Side-chain swaps in a nanobody against Emticicia ferredoxin

The target is ferredoxin from Emticicia: MIPQKYQACIDACADCIVACKDASTEDLKEDDIEMMARSIKLDHDCAAVCILAMQSMASDSELVKQICKLCVEVCTICAEECDKYDYMEQCKICSEACRKCAIECAKM

The starting nanobody, numbered sequentially along its chain, is: EVQLVESGGGLVQPGGSLRLSCAASGGTGEAIFNGWFRQAPGKEREFVAAIFPEYDMTAYADSVKGRFTISADNSKNTAYLQMNSLKPEDTAVYYCAKYYRYFRTDWGQGTLVTVSS

All structures and outcomes described here come from model predictions, and none is an experimental measurement.

1. Problem: What happens when the binder's CDR2 takes the swap F52→I? Solution: The mutant outperforms the starting design in silico and becomes the running best. The starting design has no reliable placement on the target, whereas I52 now rests against target R99 and I103. A compact, branched hydrocarbon probably fits beside that isoleucine and the arginine's nonpolar stem more easily than a broad ring does.

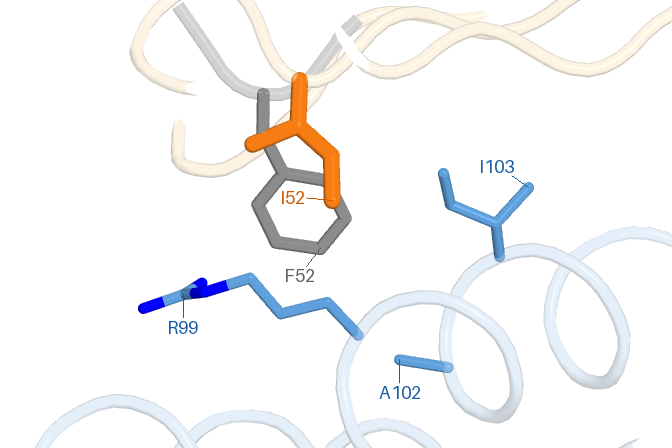
F52→I beside target R99, A102 and I103, with the old side chain in gray, the new one in orange and target residues in blue. The close-ups each come from a single predicted structure, whose polar contacts are dashed; the text counts only contacts that most of the models share.

2. Problem: How does Y99→W, which enlarges an aromatic side chain in the binder's CDR3, fare? Solution: It ranks better and is carried forward. Y99 makes no consistent contact, but W99 reaches target A106, whose small methyl group plausibly leaves room for a wide ring. Elsewhere, binder framework residue F37 comes to lie against target K107, and binder R101 gains a salt bridge to target E73, so the benefit may extend beyond the swapped position.

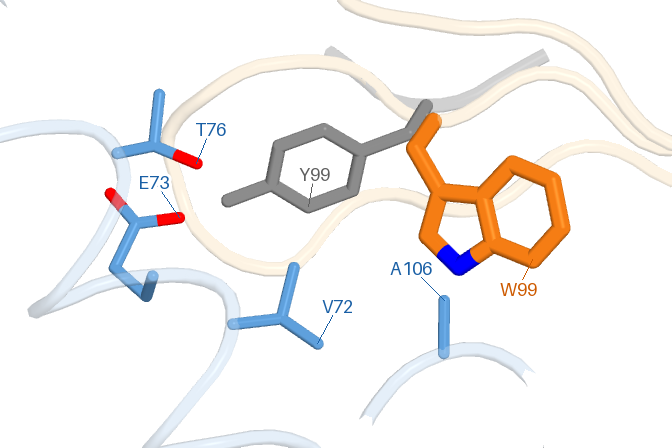
Y99→W with target V72, E73, T76 and A106.

3. Problem: What is the effect of removing a hydroxyl from CDR3 with Y102→F? Solution: The ranking is essentially unchanged, and the running best keeps Y102. Either residue hydrogen-bonds to target E73 through its backbone, which needs no hydroxyl. Binder F103 loses its packing against target K69, at no evident cost.

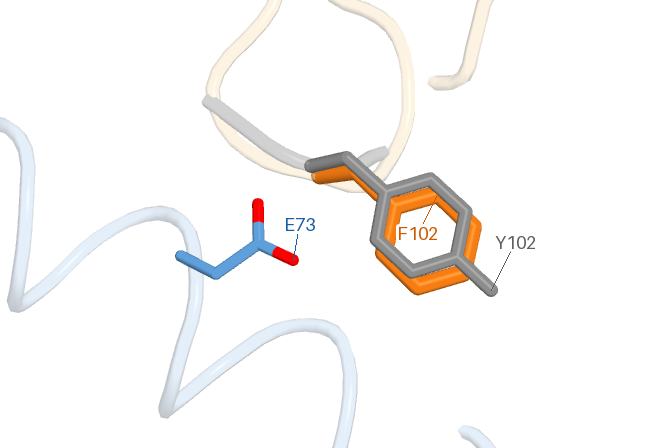
Y102→F with target E73.

4. Problem: Does trading a charge for a ring in CDR3, R104→W, help or hurt? Solution: The predicted effect is strongly negative, and the swap is dropped. R104 has no persistent partner on the target, yet the mutant cannot be placed with any certainty. The contacts do not explain this result.

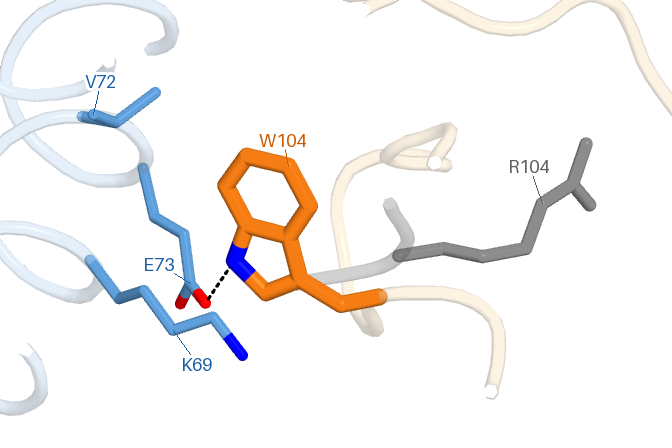
R104→W with target K69, V72 and E73.

5. Problem: What follows from M57→T in the binder's CDR2? Solution: This mutant ranks far worse, so M57 stays. The long, flexible methionine lies across target R99, K100 and I103, while with threonine no dependable complex emerges. Threonine is probably too short and polar to cover the surface formed by the isoleucine and the stems of those basic residues.

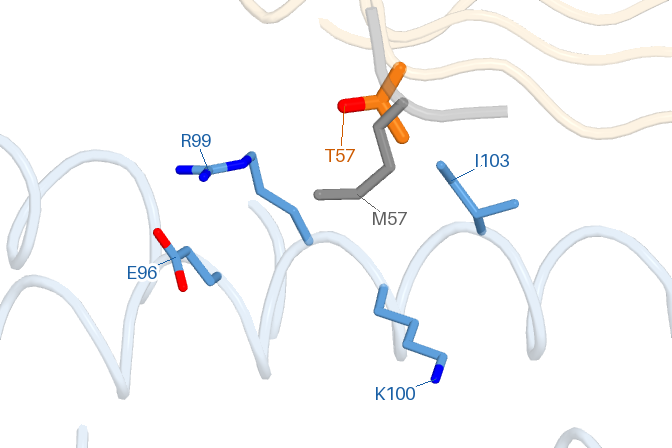
M57→T with target E96, R99, K100 and I103.

6. Problem: How does Y55→Q, also in CDR2, compare with the running best? Solution: It is predicted to bind worse and is set aside. Y55 hydrogen-bonds to target D83 and R99 and leans against R99. Glutamine keeps the packing but not the hydrogen bonds. In this setting their loss is the likely cost: a polar group needs the reach and orientation to meet its partner.

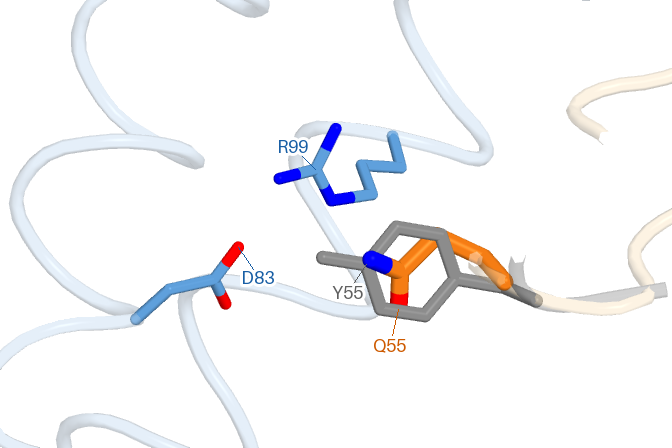
Y55→Q with target D83 and R99.

7. Problem: What does trimming a CDR3 side chain to a methyl group, F103→A, do? Solution: The mutant underperforms by a wide margin in silico and is discarded. F103 nestles against target K69, L70 and E73, while its backbone hydrogen-bonds to K69 and E73. Alanine could in principle make the same backbone bonds, but the mutant finds no settled position, suggesting that the ring helps seat this stretch of loop.

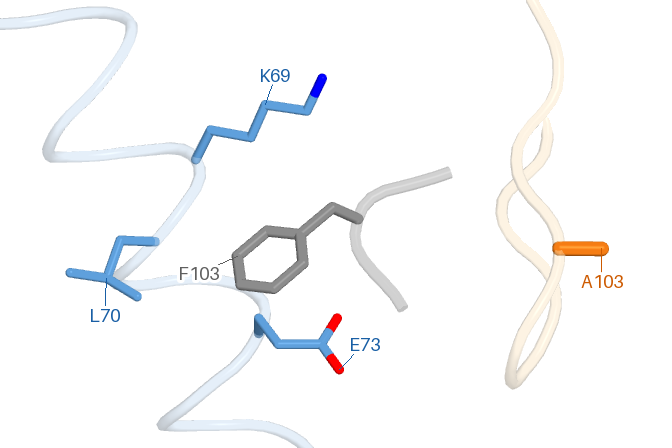
F103→A, laid onto the earlier design's pose, with target K69, L70 and E73.

8. Problem: And what of F103→G at the same binder position? Solution: It ranks far worse as well, and F103 remains. The model again offers no trustworthy arrangement of the complex. Glycine has no side chain to lay against target K69, L70 and E73, and its extra backbone freedom may also loosen the loop.

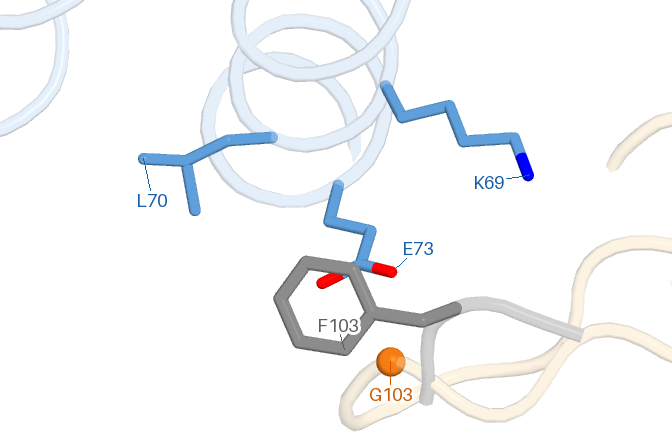
F103→G with target K69, L70 and E73.

9. Problem: Where does the CDR3 swap R101→Y leave the design? Solution: Binding is predicted to be much worse, so the swap is not kept. R101 forms salt bridges with target E73 and E80 and lies along I77, whereas the tyrosine mutant has no convincing docked position. A neutral ring presumably cannot stand in for a positive charge among these acidic side chains.

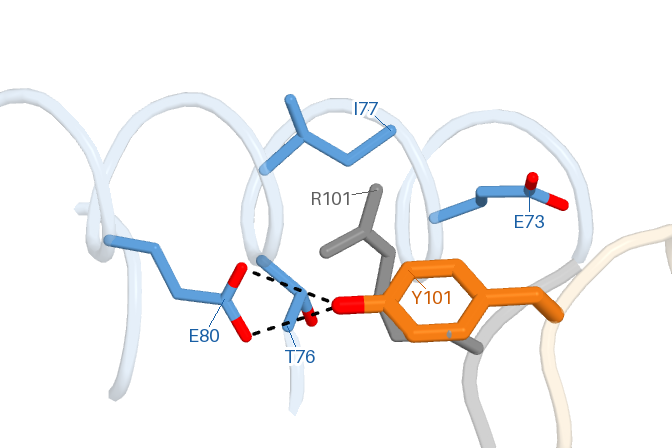
R101→Y with target E73, T76, I77 and E80.

10. Problem: What comes of Y100→E, one residue earlier in CDR3? Solution: The predicted effect is large and negative, and Y100 is retained. The tyrosine only grazes target E73, yet with glutamate the binder's placement becomes uncertain. So faint a contact explains little. Repulsion from the target's acidic patch, or loss of a ring that shapes the loop, could be responsible.

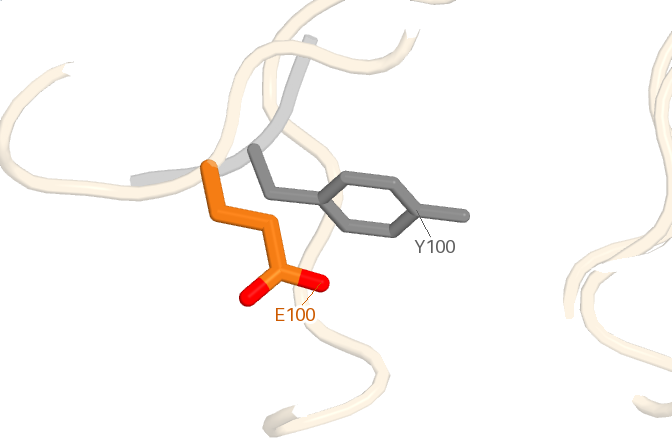
Y100→E, with no target residue near enough to be drawn.

11. Problem: How does the design respond to a charge reversal in CDR3, R101→E? Solution: It underperforms severely in silico, leaving the running best as it is. Where arginine pairs with target E73 and E80, glutamate would face its own charge, and no well-defined complex is predicted. Together with the tyrosine mutant, this suggests that the site favors a positive side chain.

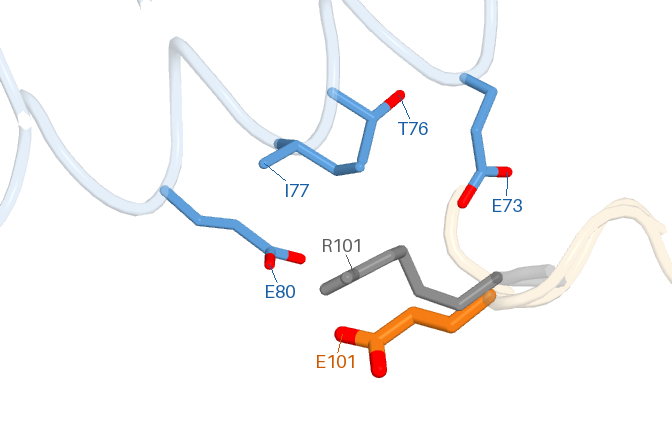
R101→E, laid onto the earlier design's pose, with target E73, T76, I77 and E80.

12. Problem: Turning to the binder's CDR1, what does F33→I bring? Solution: The mutant ranks better and takes over as the running best. F33 touches target V72, A102 and A106, and I33 keeps the alanines while exchanging V72 for I103. The smaller hydrophobic side chain may sit more snugly on this helix. Binder framework residue R45 also ends up near the similarly charged target K65, which evidently does not cancel the gain.

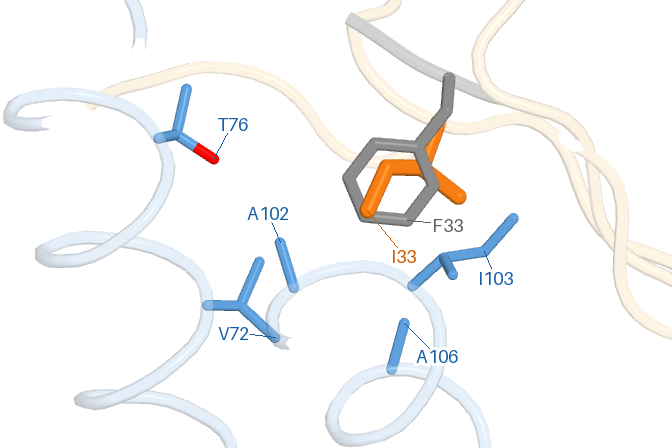
F33→I with target V72, T76, A102, I103 and A106.

13. Problem: What if I32→Y in CDR1, Y55→S in CDR2 and Y102→F in CDR3 arrive together? Solution: The combination is predicted to bind better, and all three swaps enter the running best. I32 meets only target T76, while the larger Y32 spreads over V72, E73 and T76. S55 gives up the tyrosine's hydrogen bond to target D83 and merely brushes R99, and F102 preserves the backbone bond to target E73. Binder E54 gains a salt bridge to target R99, though it also approaches the like-charged E80 and D83. Meanwhile binder I33 loses touch with target I103, and binder R101 loses its salt bridge to target E73. Broader packing and the new charge pair may outweigh the losses, but no single swap can be credited.

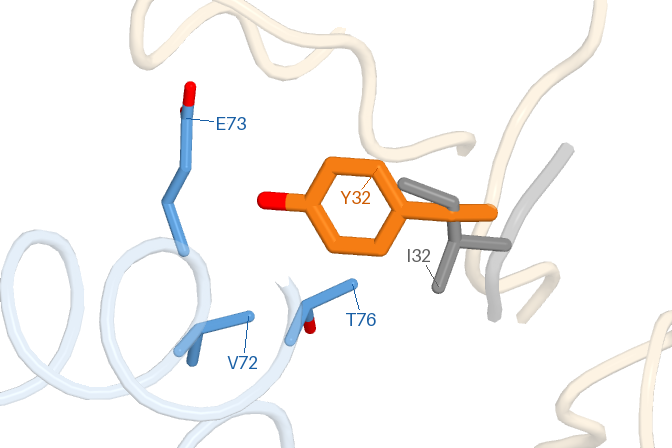
I32→Y with target V72, E73 and T76.

14. Problem: How does a small polar residue in CDR3, R101→N, perform? Solution: It ranks worse and is not adopted. In the running best, R101 lies against target E73 and forms a salt bridge with E80, whereas asparagine only skims E73. As with tyrosine and glutamate, the likely shortfall is the absence of a positive charge on a long side chain.

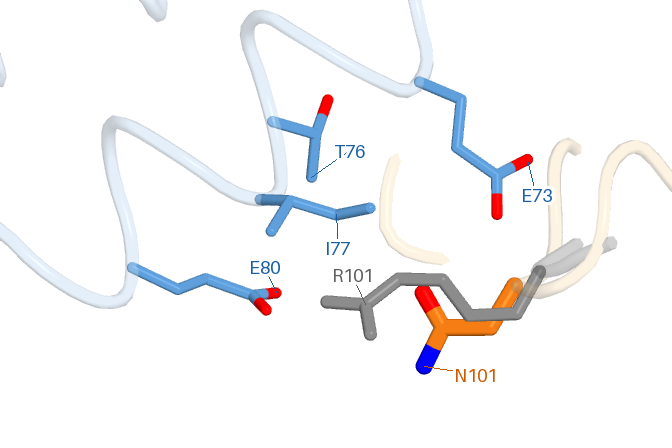
R101→N with target E73, T76, I77 and E80.

15. Problem: What does the CDR3 swap R104→W do in the present running best? Solution: The mutant again ranks far worse, and R104 stays. The arginine still has no lasting contact, while this time W104 packs against target A106 and hydrogen-bonds to its backbone. However, binder I33 shifts from target A102 and A106 to I103, binder Y32 leaves target V72, and binder W99 picks up target K69 and V72. Tryptophan may disturb how the loops sit, which would also fit its earlier result. New contacts at one position do not guarantee a better interface.

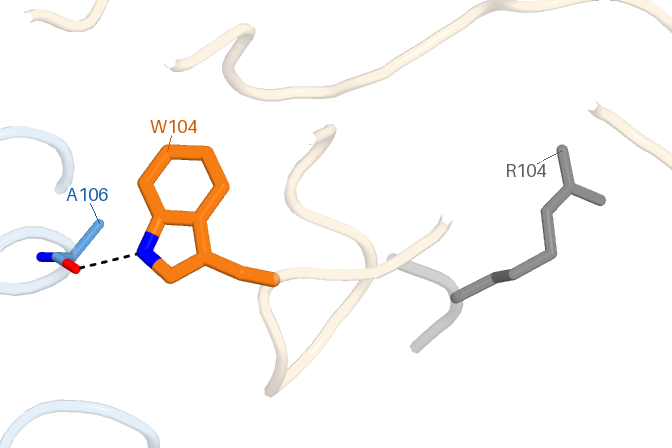
R104→W with target A106, the old binder laid onto the new pose.

16. Problem: How does F103→A in CDR3 fare in this background? Solution: Its predicted effect is strongly negative, so the phenylalanine is kept. A103 retains the backbone hydrogen bonds to target K69 and E73 but lacks the ring's packing against L70 and E73, and binder R101 also stops resting on target E73. Because the backbone bonds survive, the missing packing is the more plausible cause.

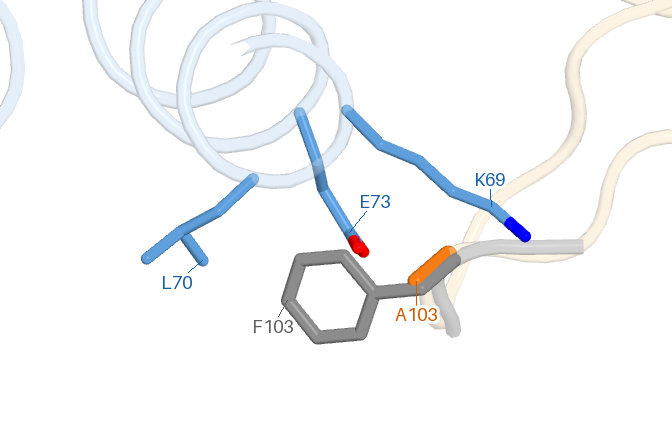
F103→A with target K69, L70 and E73.

17. Problem: What about an amide at that binder position, F103→N? Solution: This mutant underperforms the running best in silico and is left behind. N103 keeps the backbone bonds and rests against target K69 instead of L70 and E73, while binder W99 gains contact with target V72. These contacts may offer partial compensation, but a small polar group seems a poor substitute for a ring beside a leucine.

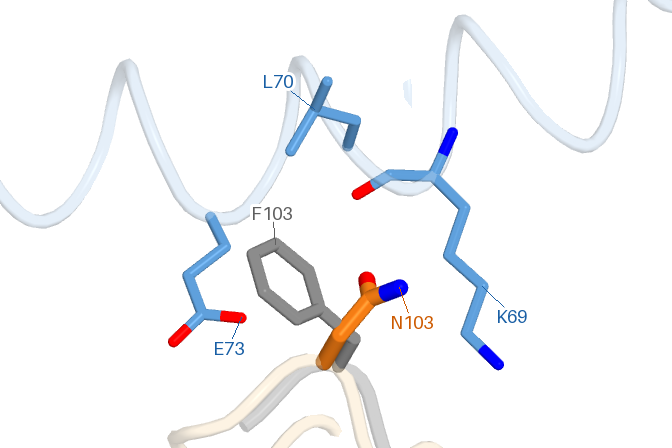
F103→N with target K69, L70 and E73.

18. Problem: Which way does I33→W in CDR1 move the design? Solution: It is predicted to bind far worse, and I33 remains. Isoleucine sits against target A102 and A106, whereas the tryptophan mutant cannot be reliably positioned. Since isoleucine also ranks better than phenylalanine here, the space probably suits a compact side chain more than a bulky ring.

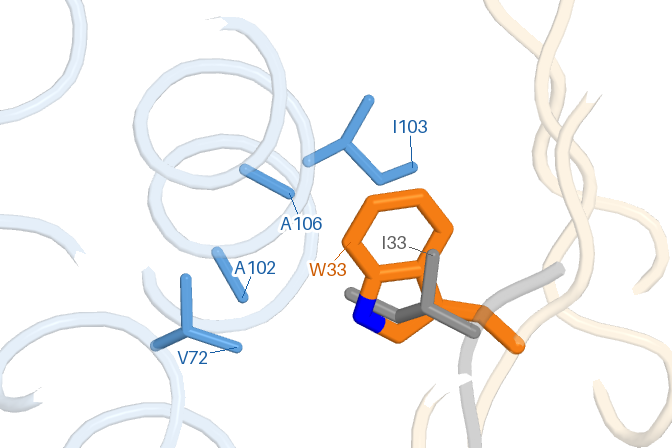
I33→W with target V72, A102, I103 and A106.

The overall best is mutant 13, which carries I32→Y, F33→I, F52→I, Y55→S, Y99→W and Y102→F. It ranks far better than the starting design, and its interface is predicted with confidence.

Its sequence is: EVQLVESGGGLVQPGGSLRLSCAASGGTGEAYINGWFRQAPGKEREFVAAIIPESDMTAYADSVKGRFTISADNSKNTAYLQMNSLKPEDTAVYYCAKWYRFFRTDWGQGTLVTVSS

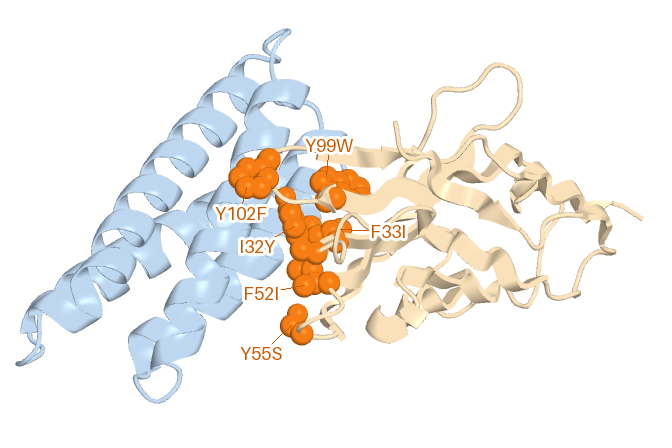
The whole final complex, with the target in pale blue, the binder in pale orange and the side chains that differ from the start as orange spheres.

What, then, does this target want from a binder? Along the target's helical stretch from R99 to K107, the predictions favor hydrophobic side chains matched to the available space. Binder positions 33 and 52 do better with isoleucine than with a ring, position 57 with long methionine than with threonine, and position 99 with a tryptophan that reaches target A106. Binder A50 and A59 add packing against target I103, as do binder F37 and F47 against target K107, although no mutant tests them.

Along the target's stretch from K69 to E80, the predictions favor a long, positive side chain at binder position 101, near target E80, and a phenyl ring at binder position 103, against target L70 and E73. Backbone hydrogen bonds from binder positions 102 and 103 accompany these contacts, and 102 accepts tyrosine or phenylalanine. Binder Y32 and S55, and the salt bridge from binder E54 to target R99, are supported only as part of a combination.

On the binder, the predictions disfavor shrinking F103 or M57, removing or reversing the charge of R101, glutamine at 55, glutamate at 100, and tryptophan at 33 or 104. They also favor keeping Y100 and R104, which shows that a residue with little or no target contact is not necessarily free to change.